# Editing a nanobody against a Deinococcus DUF2470 protein

Target, a DUF2470 domain-containing protein from an unclassified Deinococcus: MTTLPHLSAEEAAAIIDHVNEDHPAELLLLARAFTPAPTPDAAAVTALYPDGLDLQVTHAAGQDTYRVPFTTTDVPPKGRLRATVAAARAQLNEQP

Starting nanobody (VHH), numbered sequentially along the chain: QVQLQESGGGLVQAGGSLRLSCAASGSISSAYILGWYRQAPGKQRELVAAIFLNGNTLYANSVKGRFTISRDNAANTVYLQMNSLKPEDTAVYYCNVGEELGRYNYEHYWGQGTQVTVSS

Here is the predicted structure of the unmutated complex.
Amino acid sequence: MTTLPHLSAEEAAAIIDHVNEDHPAELLLLARAFTPAPTPDAAAVTALYPDGLDLQVTHAAGQDTYRVPFTTTDVPPKGRLRATVAAARAQLNEQP
Amino acid sequence: QVQLQESGGGLVQAGGSLRLSCAASGSISSAYILGWYRQAPGKQRELVAAIFLNGNTLYANSVKGRFTISRDNAANTVYLQMNSLKPEDTAVYYCNVGEELGRYNYEHYWGQGTQVTVSS
């Protein structure tokens, strides 16, 4: 039984840069759904792992970092993030 | 420091149910994430389910609709109800509690794991 290749540091950095530049609204959805941050203003990925990411969340009291897990590892990392954002949207749409 | 002890694993036929429990030695009421992960031999550890401080939940796509995570803060326990079990669910299941205390300086506490084996 072989494991999937680990993400290289260069690959992780490129994905992080792209997501932070191009998808800030989606990252804010993750902060709202899956962190305890009060009224988050912004969020950025600071680390990427095979099974999740670290999300730095900016809010009125400062900045905090939280681990957000992925819902799947069966797809490349961008798809893992996309699936997790979809889960965040579903949770937030169910809130009264 | 929080210590975690899983229980409820075992051998079950496909289609059956199991309920896993994870008893914590201290309060889990302020943990931002409580979760169950699993790892089968030769595979990466994967998320099964998580429950967040705000009550939101997150499930692996492969278990959604079959498994339910819950927490009982008064009992310092997190549960995983596993229904409609499949042989593919065979793995060691680990409980995880995440406490965040600032920028990337947080603690994840892991249990020792409980084996779940689903026979066809």

The site spans helices, strands and loops of the target. The binder's CDR2 covers target Phe34 and hydrogen bonds to Ala33, Gln91 and Gln95, while CDR1 meets Pro36, Tyr66, Arg67 and Pro69. CDR3 lies along the strand running through target Asp64 to Arg67.

All structures and binding outcomes here are computed predictions, not measurements. Each trial edits the best design so far, called the reference, and is compared with it.

## Trial 1: A31I, E99L

With A31I in CDR1 and E99L in CDR3, the design scores below the reference. Neither original residue has a steady hold on the target, yet the more hydrophobic variant cannot be placed reliably. The contacts do not explain why, and the starting design remains the reference.

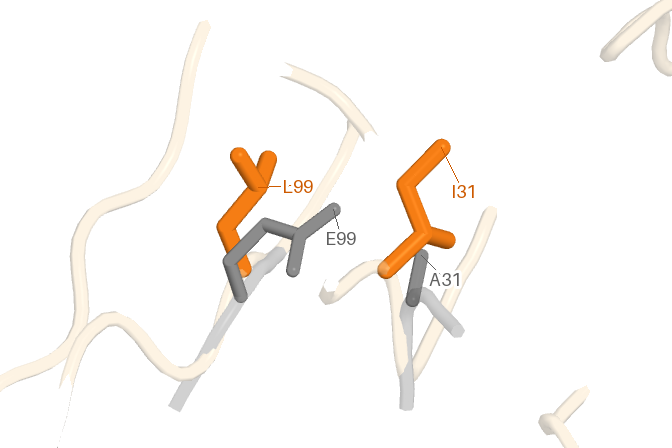
A31I and E99L, with old side chains gray and new ones orange; target residues, blue in these close-ups, are too distant to appear here. Dashes in these pictures mark polar contacts in a single prediction; the text counts only contacts that most of the models share.

## Trial 2: F52V, N56H, L58G

The CDR2 edits F52V, N56H and L58G are predicted to bind far worse and are dropped. Binder Phe52 and Leu58 both rest against target Phe34, and Asn56 hydrogen bonds to the Ala33 backbone and Gln95. The variant has no dependable binding position. Valine and glycine probably leave Phe34 poorly covered, and histidine may not match asparagine's bonding geometry.

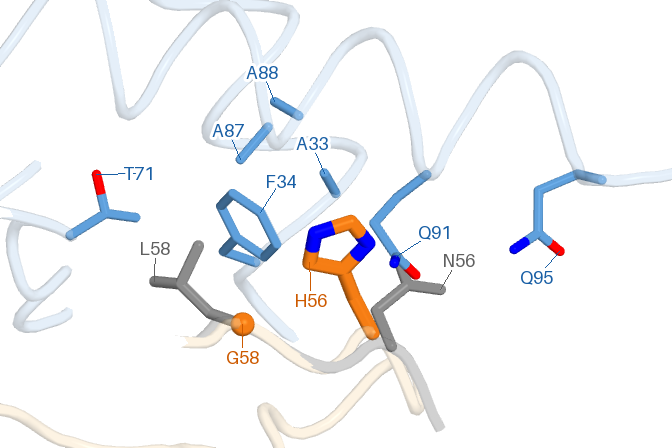
N56H and L58G, overlaid on the earlier pose, near target Ala33, Phe34, Thr71, Gln91 and Gln95.

## Trial 3: L58Y, G102T, R103N

Combining L58Y, G102T and R103N makes the modelled interaction much weaker, so the reference stands. Binder Leu58 fits among target Phe34, Pro69 and Thr71, whereas Gly102 and Arg103 in CDR3 only graze Asp64 and Thr65. The variant's placement is uncertain. A rigid tyrosine may suit leucine's space poorly, though losing a flexible glycine could also matter.

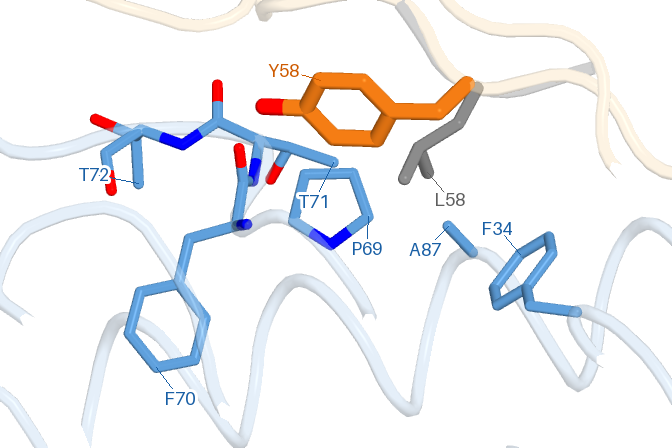
L58Y, overlaid on the earlier pose, among target Phe34, Pro69, Thr71 and Ala87.

## Trial 4: F52M, L58H, R103Y

F52M, L58H and R103Y together score far below the reference and are discarded. Both CDR2 side chains covering target Phe34 change, and no trustworthy complex emerges. Methionine is still hydrophobic, but histidine brings polar atoms to a largely nonpolar patch, a plausible cost. Binder Arg103 had little contact to lose.

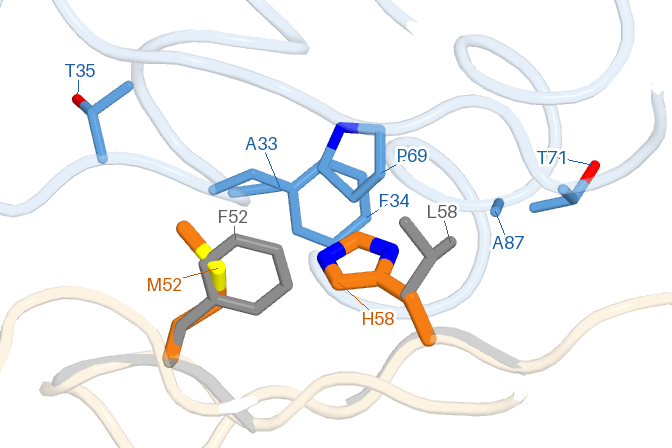
L58H and F52M, overlaid on the earlier pose, beside target Phe34, Thr35, Pro69 and Thr71.

## Trial 5: R103G, H108D

The CDR3 pair R103G and H108D is predicted to bind worse and is not kept. Binder Arg103 and His108 lightly touch target Thr65 and Arg67, respectively, and their replacements make no lasting contact. Binder Asn56 gains a hydrogen bond to target Gln91. These small shifts offer no clear reason for the decline.

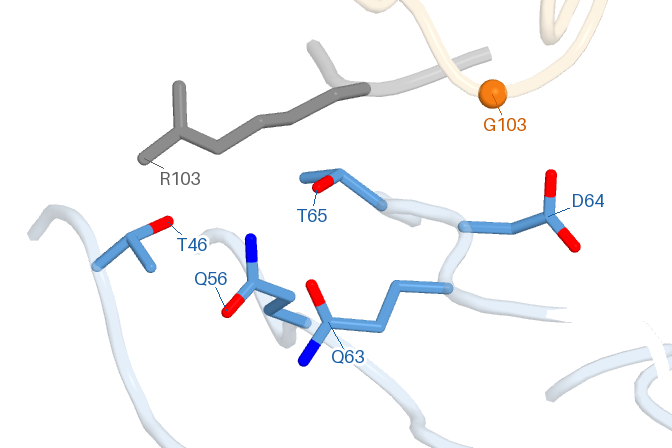
R103G near target Gln56, Gln63, Asp64 and Thr65.

## Trial 6: N54W, N56W, L58S

The modelled interaction gets much weaker with N54W, N56W and L58S, and the reference is unchanged. Both binder asparagines hydrogen bond to the backbone of target Ala33, which takes a close approach. The variant finds no convincing position. Tryptophans are probably too bulky here, and serine gives up the nonpolar surface that Leu58 offers target Phe34 and Pro69.

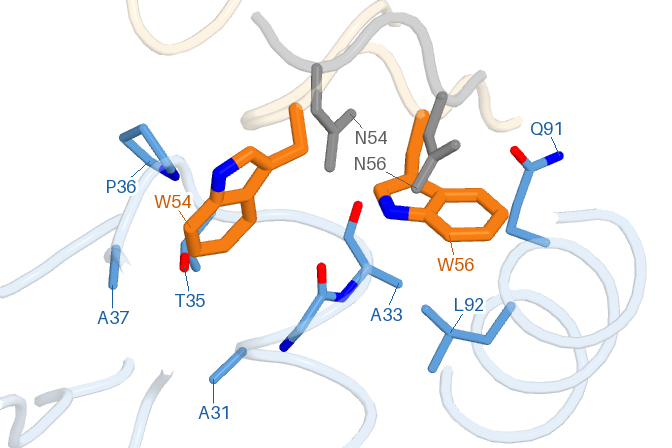
N56W and N54W, overlaid on the earlier pose, near target Arg32, Ala33, Pro36 and Gln91.

## Trial 7: N54V, R103N, Y104N

A design carrying N54V, R103N and Y104N scores well below the reference, a large loss, and is set aside. Its binding position is unresolved. Binder Arg103 and Tyr104 only skim target Thr65, so suspicion falls on position 54, where valine's side chain cannot reproduce asparagine's hydrogen bond to the target Ala33 backbone.

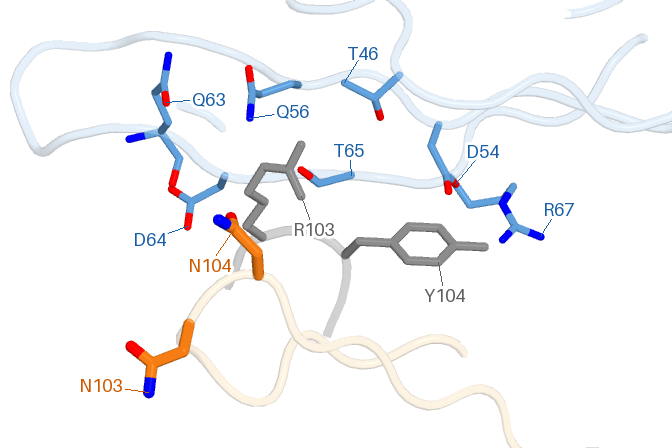
Y104N and R103N, overlaid on the earlier pose, near target Gln56, Asp64, Thr65 and Arg67.

## Trial 8: L53I, E100Q, L101V

With L53I, E100Q and L101V, the nanobody is predicted to bind better and becomes the reference. Binder Glu100 lay against target Tyr66 and Asp64, putting negative charges close together. Neutral Gln100 holds no steady contact but should relieve that repulsion. In CDR2, Ile53 settles against target Pro36, which leucine only brushed, while position 101 stays out of contact. Charge relief and closer packing may both contribute.

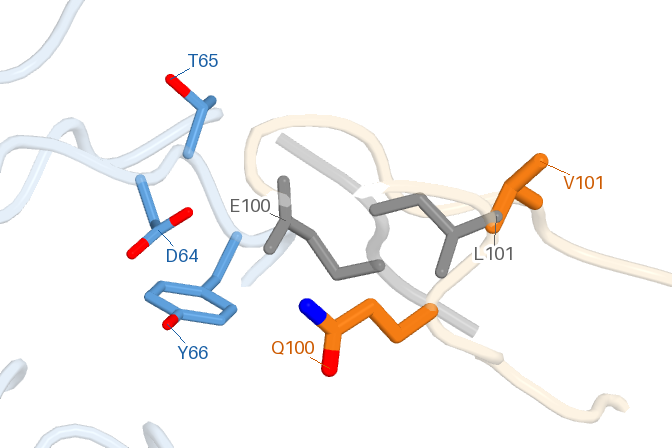
E100Q and L101V beside target Asp64, Thr65 and Tyr66.

## Trial 9: A31I, I33V, R103G

A31I, I33V and R103G leave the modelled interaction much weaker and are not carried forward. In the reference, binder Ile33 in CDR1 leans on target Pro69, Arg103 grazes Ala61 and Asp64, and Ala31 makes no steady contact. The variant cannot be positioned with confidence. Valine, a carbon shorter, may fall short of Pro69, but that effect is not isolated.

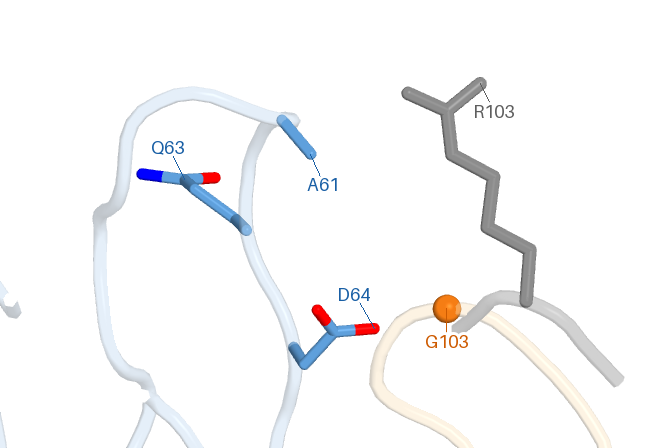
R103G, overlaid on the earlier pose, near target Ala61, Gln63 and Asp64.

## Trial 10: F52K, N56R, H108Y

The variant with F52K, N56R and H108Y scores far below the reference and is dropped. Long, positively charged side chains replace binder Phe52, against target Phe34, and Asn56, against Ala33 and Gln91. No reliable arrangement results, perhaps because these neutral partners cannot compensate a buried charge. Binder His108 had only a glancing contact with target Arg67.

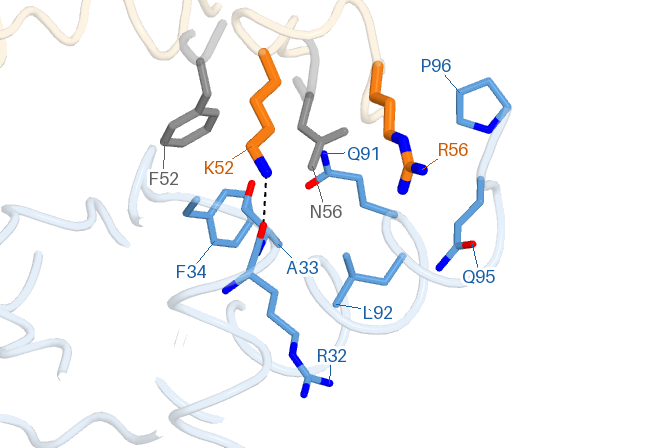
F52K and N56R near target Arg32, Ala33, Phe34, Gln91 and Gln95.

## Trial 11: L34A, I53K

Predicted binding is far worse with L34A and I53K, so neither is retained. The variant's placement is unclear. Lysine replaces the compact hydrophobic Ile53 that meets target Pro36. Binder Leu34 has no steady target contact, but this position usually points into the nanobody's core, so alanine might undermine support for CDR1.

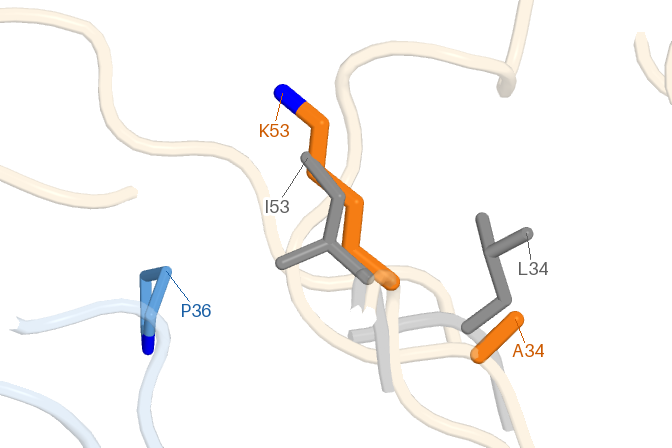
I53K and L34A, with target Pro36.

## Trial 12: L34M, R103G, H108D

L34M, R103G and H108D score above the reference, and this design replaces it. Binder Met34 and Asp108 make no steady target contact, and Gly103 just brushes target Gln63, Asp64 and Thr65. Elsewhere, binder Gln100 gains a hydrogen bond to the Thr65 backbone, while Ile53 loses its contact with target Pro36.

CDR3 may now sit better along the strand. R103G and H108D scored below the reference in trial 5, so their value seems to depend on Met34, the trial 8 edits, or both.

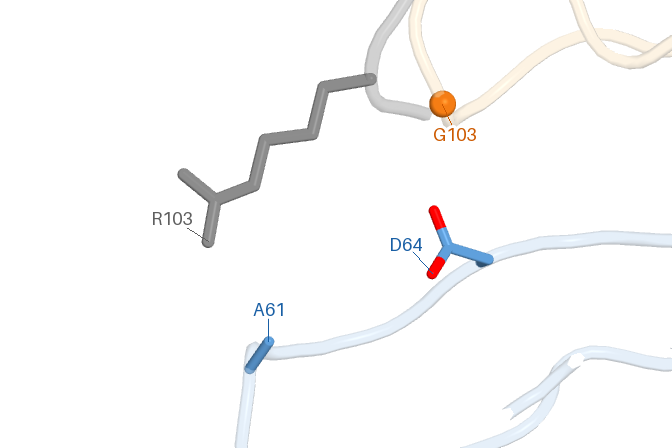
R103G near target Ala61 and Asp64.

## Trial 13: A31I, E99L

On this reference, A31I and E99L make the modelled interaction stronger, and both are carried forward. Neither position holds the target before or after, but binder Gly103 now forms a backbone-to-backbone hydrogen bond with target Thr65. The edits probably act indirectly through loop shape. The same pair scored below the reference in trial 1, so its effect depends on the surrounding sequence.

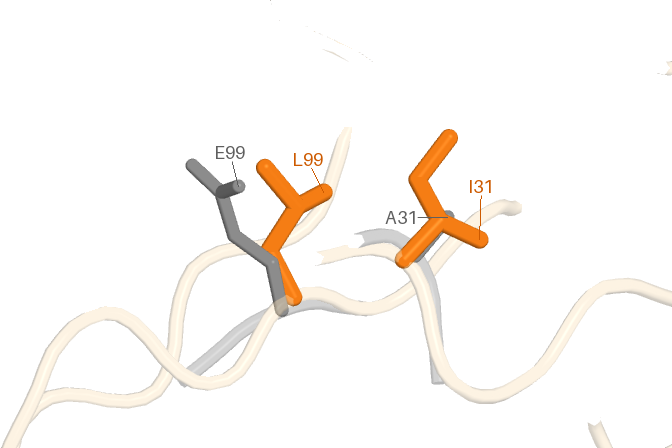
A31I and E99L, with no target residue near enough to draw.

## Trial 14: Y32V, F52M, G103N

Y32V, F52M and G103N are predicted to bind much worse, and the reference stays. Binder Tyr32 spans target Pro36 and Tyr66 and hydrogen bonds to the Arg67 backbone; valine keeps only Tyr66. Met52 still meets target Phe34 and adds Thr35, while Asn103 preserves the backbone bond to Thr65.

Binder Ile53 and Asn54 gain contact with Pro36, and Gln100 with Asp64. However, Ile33 leaves Pro69, Asn56 leaves Phe34, and Asn54 loses its bond to Ala33. Removing the tyrosine is the likeliest cause, though it is not tested alone.

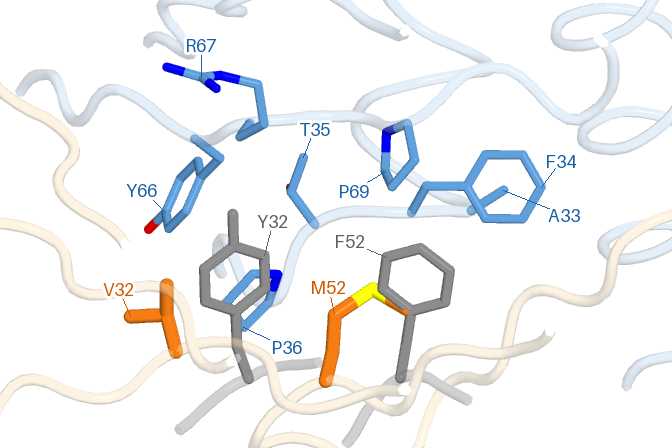
Y32V and F52M near target Phe34, Thr35, Pro36, Tyr66 and Arg67.

## Trial 15: Y32E, N56L, L58F

With Y32E, N56L and L58F, the design scores far below the reference and is discarded. It has no well-defined binding position. Glutamate lacks the ring that binder Tyr32 sets against target Pro36 and Tyr66, and leucine cannot make Asn56's hydrogen bonds to Ala33 and Gln95. Phenylalanine keeps position 58 hydrophobic but may be the wrong shape.

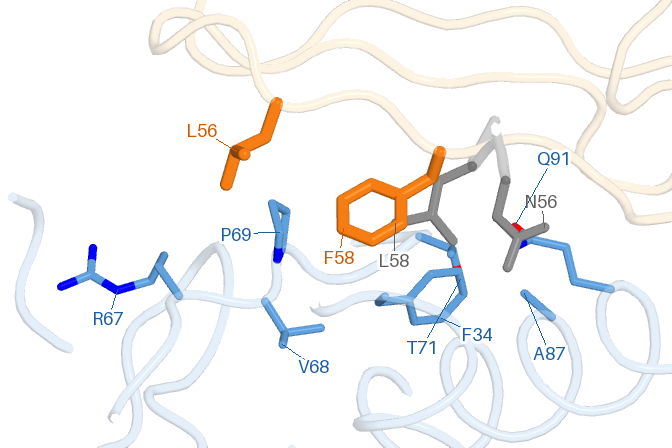
L58F and N56L among target Phe34, Pro69, Thr71 and Gln91.

## Trial 16: N56D, Y104I

The modelled interaction becomes much weaker with N56D and Y104I, and neither is adopted. Binder Asp56 hydrogen bonds to target Gln91 but gives up asparagine's contacts with Ala33, Phe34 and Gln95, plausibly because aspartate has the same shape without the amide donor. Position 104 remains peripheral.

Binder Asn54 and Thr57 also lose their bonds to target Ala33 and Gln91. In the framework, Gln44 trades target Leu4 for Pro50 and Arg80, and Tyr37 reaches Asp51, suggesting that the whole nanobody shifts.

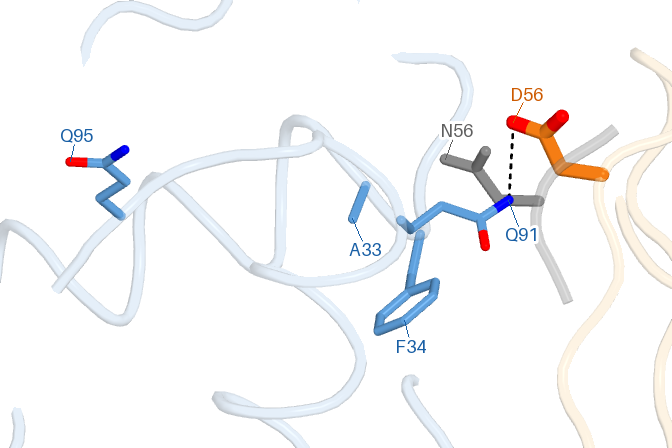
N56D beside target Ala33, Phe34, Gln91 and Gln95.

## The best design

The trial 13 design is the best overall, carrying A31I, L34M, L53I, E99L, E100Q, L101V, R103G and H108D. It is predicted to bind far better than the start, with a confidently modelled interface.

Final sequence: QVQLQESGGGLVQAGGSLRLSCAASGSISSIYIMGWYRQAPGKQRELVAAIFINGNTLYANSVKGRFTISRDNAANTVYLQMNSLKPEDTAVYYCNVGLQVGGYNYEDYWGQGTQVTVSS

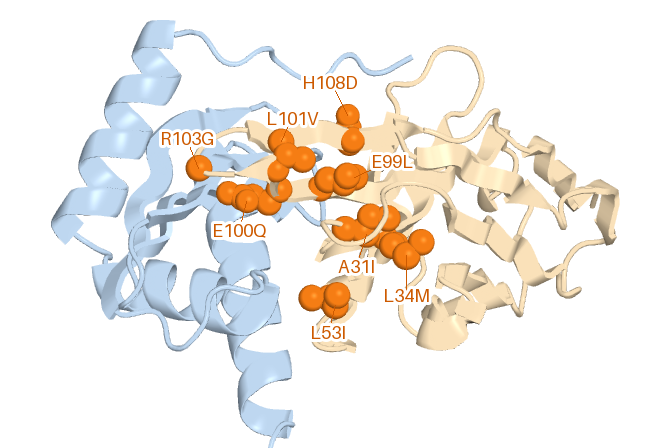
The whole final complex, with the target pale blue, the binder pale orange, and side chains that differ from the start as orange spheres.

## What this target wants

The predictions favor a hydrophobic cover for target Phe34 and Pro69, supplied by binder Phe52, Leu58, Ile33 and Leu47. Beside it, they favor small neutral amides at 54 and 56 to bond with the target Ala33 backbone, with Thr57's backbone reaching Gln91. Tyrosine suits position 32, bridging target Pro36 and Tyr66 while bonding to the Arg67 backbone.

In CDR3, they favor neutral Gln100 near target Asp64, hydrogen bonds from Gln100 and Gly103 to the Thr65 backbone, and Tyr106 against Arg67. Glycine at 103 appears in both gains and losses, so its value depends on context, as does that of the edits at 31 and 99.

The changes to avoid are a negative charge beside target Asp64, bulk or charge in place of the CDR2 asparagines, and loss of the close fit around Phe34. Every variant altering binder position 32, 33, 52, 54, 56 or 58 is predicted to bind far worse, though always alongside other edits. The predicted gains come from leaving those residues intact and adjusting the loops around them.